A tyrosine on one of the target's helices stands out at this site, with framework and CDR3 side chains of the starting nanobody gathered around it. The target is a helix-turn-helix protein, or possibly one domain of it.

Target sequence: MDYDKPLTKKQCELFAFMLKQKRIVNKVTLKELGSKLGYSIATISNWENLKSAPDLYNVEDVATYFNLPLNVFIGEG

Starting nanobody: QLQLVESGGGLVQAGGSMRLSCAASRNINSLAVGWHRQAPGKQRELVAKIFDVNLIYADSVKGRFTISRDNTKNTVYLQMNSLKVEDTAVYYCAAFDSGASRRYWGQGTQVTVSS

Every structure and binding outcome here is computed, not measured. Residues are numbered sequentially along each chain, not by an antibody scheme.

## Step 1: Position 55

Q: The binder's L55, in CDR2, has no steady target contact. Is binding diminished by L to A at position 55?

A: No, predicted binding is enhanced, and A55 is carried forward. Alanine makes no steady contact either, while the binder's R44 leaves target Y57 and its S98 loses a backbone hydrogen bond to target T43. The contacts do not explain the gain.

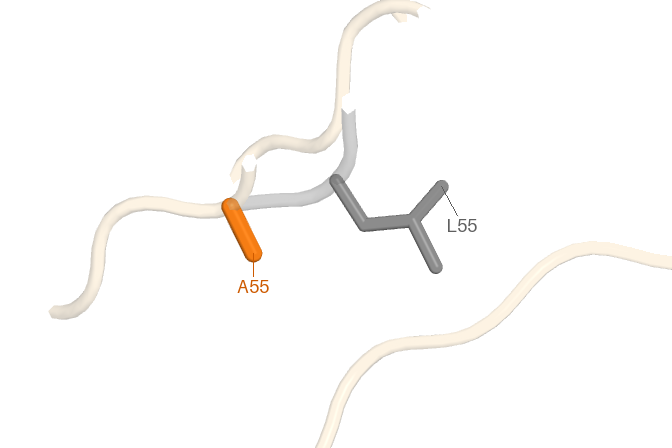
L to A at position 55, old side chain gray and new orange, with no target residue (otherwise blue) near enough to draw. Throughout, dashed lines are the polar contacts of just the one model drawn; only those that persist from model to model count as bonds in the text.

## Step 2: Positions 56 and 96

Q: The binder's I56 (CDR2) touches target L37 and T64, and its F96 (CDR3) touches target Y39. Will the target be bound less tightly after I to L at position 56 and F to Y at position 96?

A: No, more tightly, by prediction, and both replacements stay. L56 lies against target T64 and Y65, while Y96 still meets Y39. This step alone cannot divide the credit.

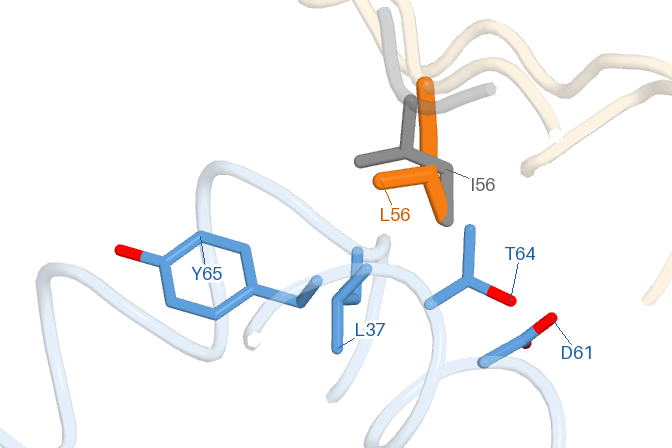
I to L at position 56, with target L37, D61, T64 and Y65.

## Step 3: Position 49

Q: The binder's K49 (CDR2) forms a salt bridge with target D61 and a hydrogen bond to the L37 backbone. Might K to Y at position 49 make a weaker binder?

A: Yes, a far weaker one in the model, so K49 stays. Tyrosine keeps the hydrogen bond and touches both residues, but it is uncharged. The lost salt bridge is the likely cost.

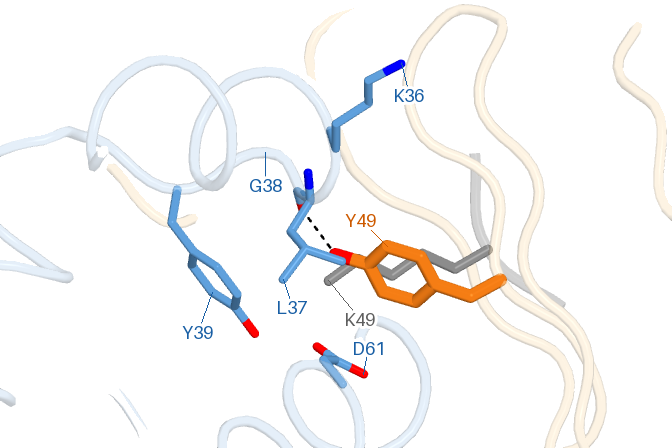
K to Y at position 49, with target L37 and D61.

## Step 4: Position 56

Q: The binder's L56 rests on target T64 and Y65. L to F at position 56: keep or toss?

A: Toss; predicted binding worsens greatly. Phenylalanine only grazes target K36, and the binder's framework L46 loses target E60 and T64. The ring probably fits poorly and shifts the binder.

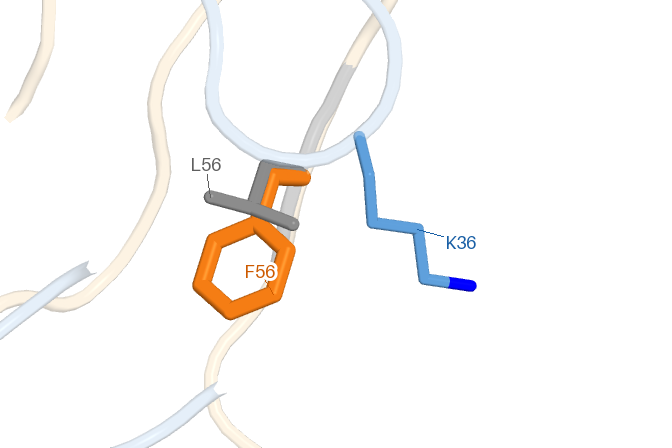
L to F at position 56, with target K36 and the old binder overlaid on the new pose.

## Step 5: Position 51

Q: The binder's F51 (CDR2) covers target S35, L37 and G38. Would F to W at position 51 be an upgrade?

A: No, the prediction is more of a wash, and F51 remains. Tryptophan covers target K36, L37 and G38, suggesting that either aromatic ring serves. Elsewhere, new CDR3 hydrogen bonds may offset the contacts that binder L46 loses.

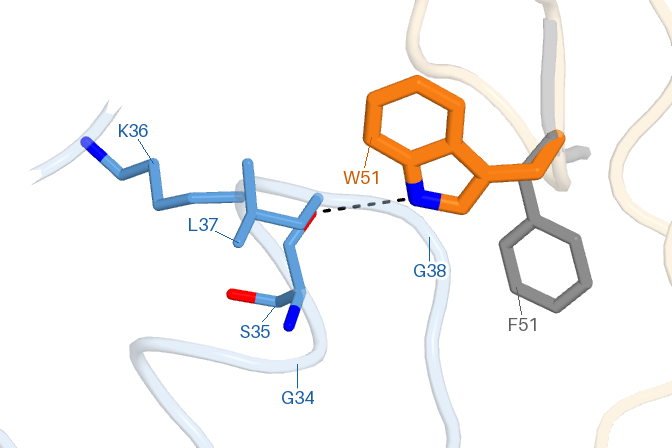
F to W at position 51, with target G34 through G38 and the old binder overlaid on the new pose.

## Step 6: Position 98

Q: The binder's S98 (CDR3) touches target Y39 and hydrogen-bonds to the S40 backbone. Is binding diminished by S to D at position 98?

A: No, computed binding is enhanced, and D98 joins the best design so far. Aspartate keeps those contacts and adds hydrogen bonds to the side chains of target S40 and T43. Its carboxylate probably suits these neighbouring hydroxyl donors.

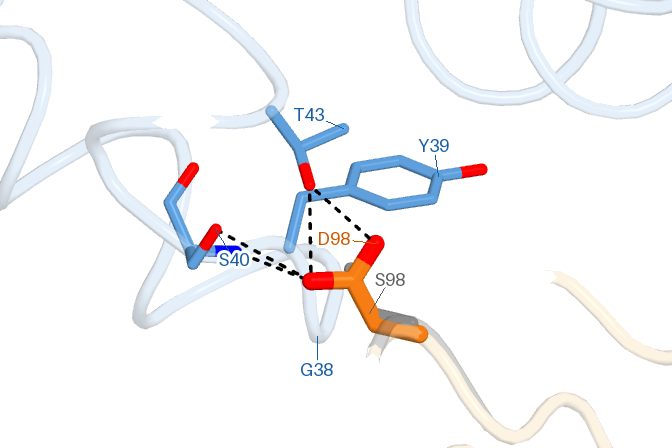
S to D at position 98, with target Y39, S40 and T43.

## Step 7: Position 98

Q: The binder's D98 touches target Y39 and hydrogen-bonds to S40 and T43. Will the target be bound less tightly after D to L at position 98?

A: Yes, less tightly in the model, so D98 stays. Leucine meets target G38 and Y39 but can bond to S40 and T43 only through its backbone. Nonpolar contact apparently cannot replace the carboxylate's bonds.

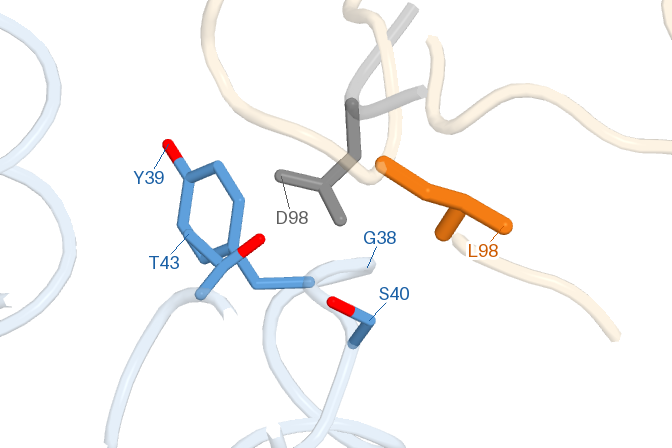
D to L at position 98, with target G38, Y39, S40 and T43.

## Step 8: Positions 49 and 56

Q: The binder's K49 engages target L37 and D61, and its L56 meets target T64 and Y65. Could you tell me if K to Y at position 49, with L to Y at position 56, weakens binding?

A: Yes, predicted binding is far weaker, and neither is kept. Y56 reaches target K36, L37 and Y65 but not T64, and Y49 lacks the salt bridge. Since Y49 alone is very costly, the effect of Y56 is unclear.

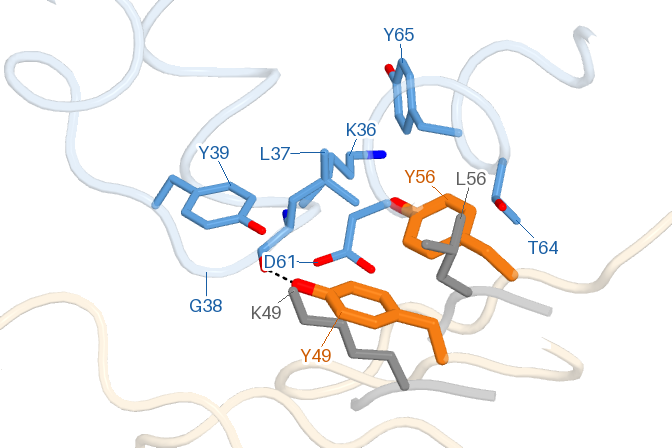
K to Y at position 49 and L to Y at position 56, with target K36, L37, D61, T64 and Y65.

## Step 9: Position 56

Q: The binder's L56 sits against target T64 and Y65. L to I at position 56: keep or toss?

A: Toss; modelled binding worsens. Isoleucine touches both and adds target L37, but binder K49 loses its hydrogen bond to that residue's backbone. Branching nearer the main chain may disturb the fit, which suggests that leucine contributes to the gain in step 2.

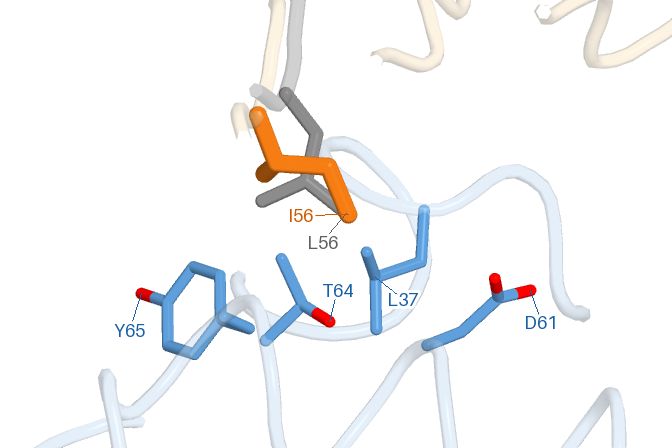
L to I at position 56, with target L37, D61, T64 and Y65.

## Step 10: Position 58

Q: The binder's A58 (CDR2) only brushes target T64. Suppose someone swaps A to T at position 58. Is that an upgrade?

A: No, predicted binding is about the same, and A58 remains. Threonine also just skims T64, so this position seems peripheral.

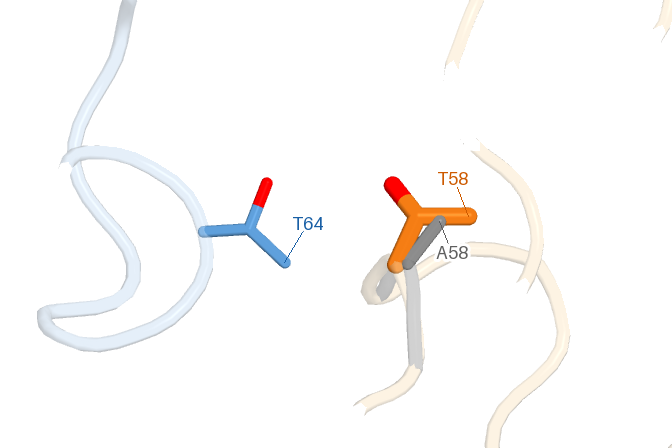
A to T at position 58, with target T64.

## Step 11: Positions 49 and 103

Q: The binder's K49 pairs with target D61, while its R103 (CDR3) forms a salt bridge with target D55 and leans on Y57. Is binding diminished by K to Y at position 49 plus R to H at position 103?

A: Yes, predicted binding is greatly diminished, and both are dropped. The modelled complex is too uncertain to assign new contacts. Losing both positive charges is a plausible cause, but H103 is not tested alone.

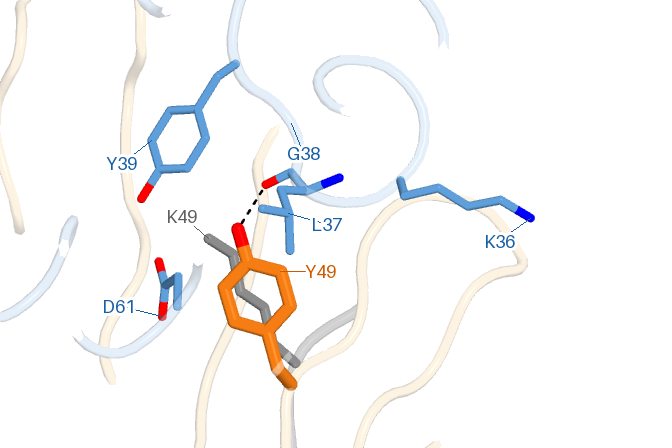
K to Y at position 49, with target L37 and D61.

## Step 12: Position 56

Q: The binder's L56 spans target T64 and Y65. Will the target be held less tightly after L to V at position 56?

A: Yes, far less tightly by prediction, so L56 stays. Valine touches only T64, and binder N54 loses its hydrogen bond to the target's S35 backbone. Valine is probably too short to reach Y65.

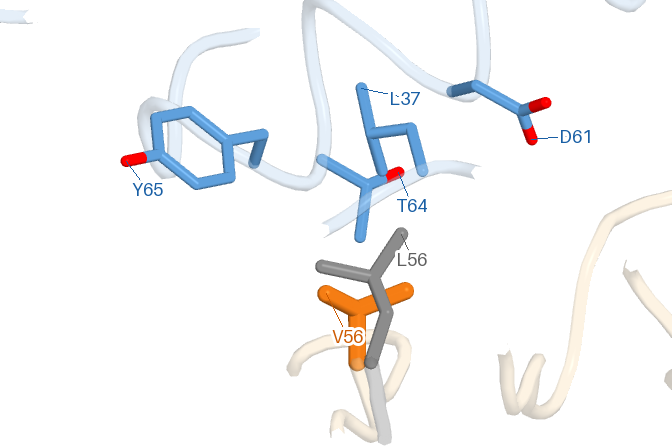
L to V at position 56, with target T64 and Y65.

## Step 13: Position 51

Q: The binder's F51 lies over target S35, L37 and G38. Might F to N at position 51 make a weaker binder?

A: Yes, a much weaker one as computed, and F51 is retained. Asparagine hydrogen-bonds to the S35 backbone but gives up the ring's packing, and binder N54 loses its own bond there. A small polar group seems a poor cover for this surface.

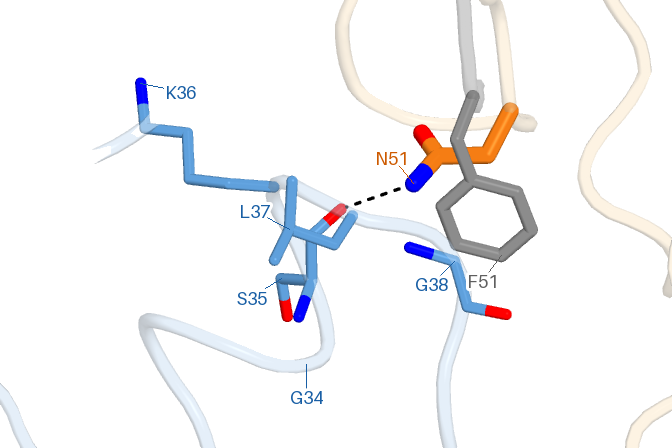
F to N at position 51, with target S35, L37 and G38.

## Step 14: Positions 32 and 98

Q: The binder's A32 (CDR1) grazes target L37 and G38, and its D98 engages target Y39, S40 and T43. A to V at position 32 with D to S at position 98: keep or toss?

A: Toss; predicted binding worsens sharply. V32 settles against target G38, but S98 merely brushes that glycine, and binder H36 leaves target Y57. Losing aspartate's hydrogen bonds probably matters, though valine may share the blame.

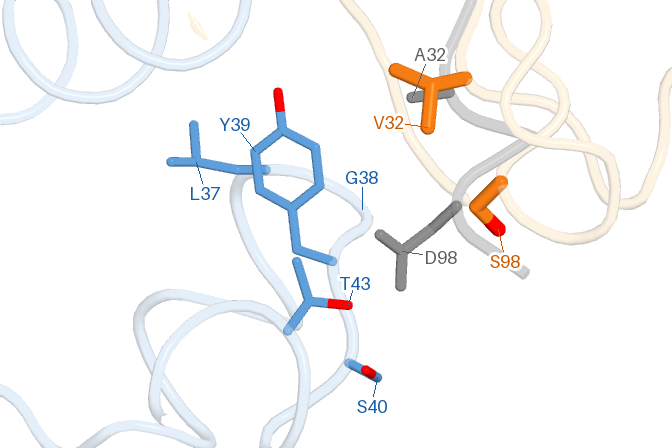
A to V at position 32 and D to S at position 98, with target L37 through S40 and T43.

## Step 15: Positions 56 and 98

Q: The binder's L56 meets target T64 and Y65, and its D98 meets target Y39, S40 and T43. Would L to I at position 56 with D to S at position 98 be an upgrade?

A: No, a large predicted downgrade, and neither is adopted. I56 touches target L37, D61 and T64, while S98 makes only faint contact. Each is also less favored in a single comparison (steps 6 and 9), so their costs probably combine.

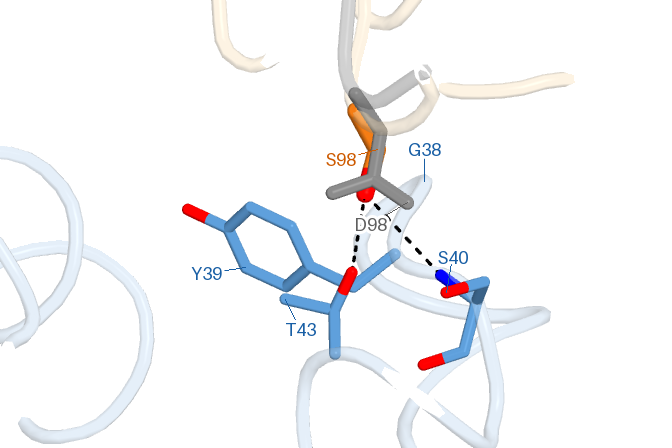
D to S at position 98, with target Y39, S40 and T43.

## Step 16: Position 51

Q: The binder's F51 contacts target S35, L37 and G38. Is binding diminished by F to P at position 51?

A: Yes, modelled binding is greatly diminished, so F51 stays. Proline touches target K36, L37 and G38, but binder N54 loses its bond to target S35. Proline lacks a broad aromatic face and may also distort CDR2.

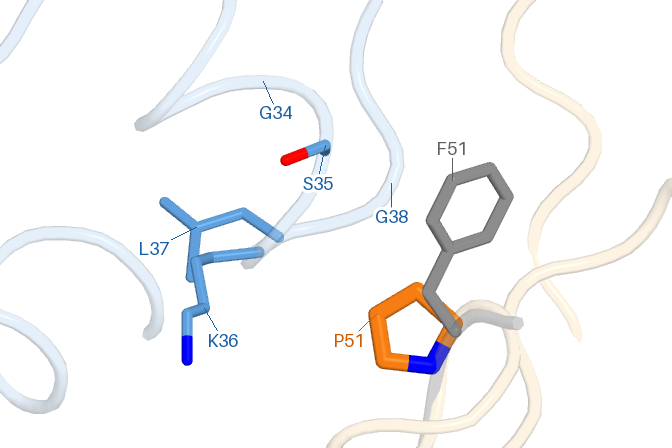
F to P at position 51, with target G34 through G38.

## What this target wants

The best design overall carries A55, L56, Y96 and D98 from steps 1, 2 and 6. It is predicted to bind far better than the start, with a confidently modelled interface.

Final nanobody: QLQLVESGGGLVQAGGSMRLSCAASRNINSLAVGWHRQAPGKQRELVAKIFDVNALYADSVKGRFTISRDNTKNTVYLQMNSLKVEDTAVYYCAAYDDGASRRYWGQGTQVTVSS

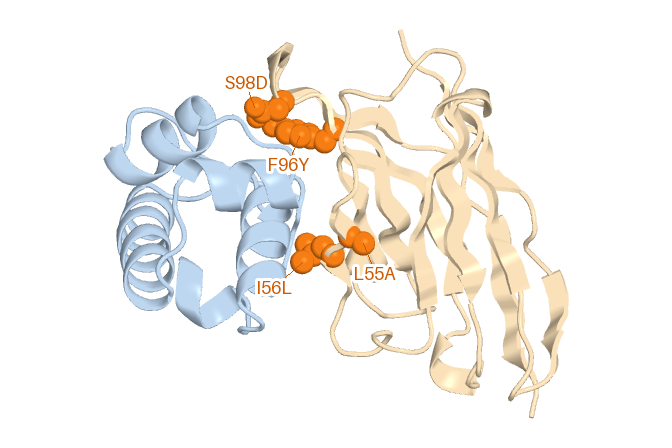
The final complex, target pale blue and binder pale orange, with side chains that differ from the start as orange spheres.

In the binder's CDR2, the predictions favor lysine at 49 to pair with target D61, an aromatic ring at 51 over target L37 and G38, and leucine at 56 against target T64 and Y65. Alanine is preferred to leucine at 55, for unclear reasons. In CDR3, they favor aspartate at 98 to accept hydrogen bonds from target S40 and T43.

Other contacts are present but not tested singly. The binder's Y96 meets target Y39, and its H36, R103 and W105 surround target Y57, with R103 also pairing with target D55. Binder Q43, L46 and N54 hydrogen-bond to target M1, E60 and S35, respectively.

The predictions disfavor tyrosine at 49, asparagine or proline at 51, phenylalanine, valine or isoleucine at 56, and leucine or serine at 98. At these binder positions, matching charge, shape and hydrogen bonding appears to matter more than touching additional target residues.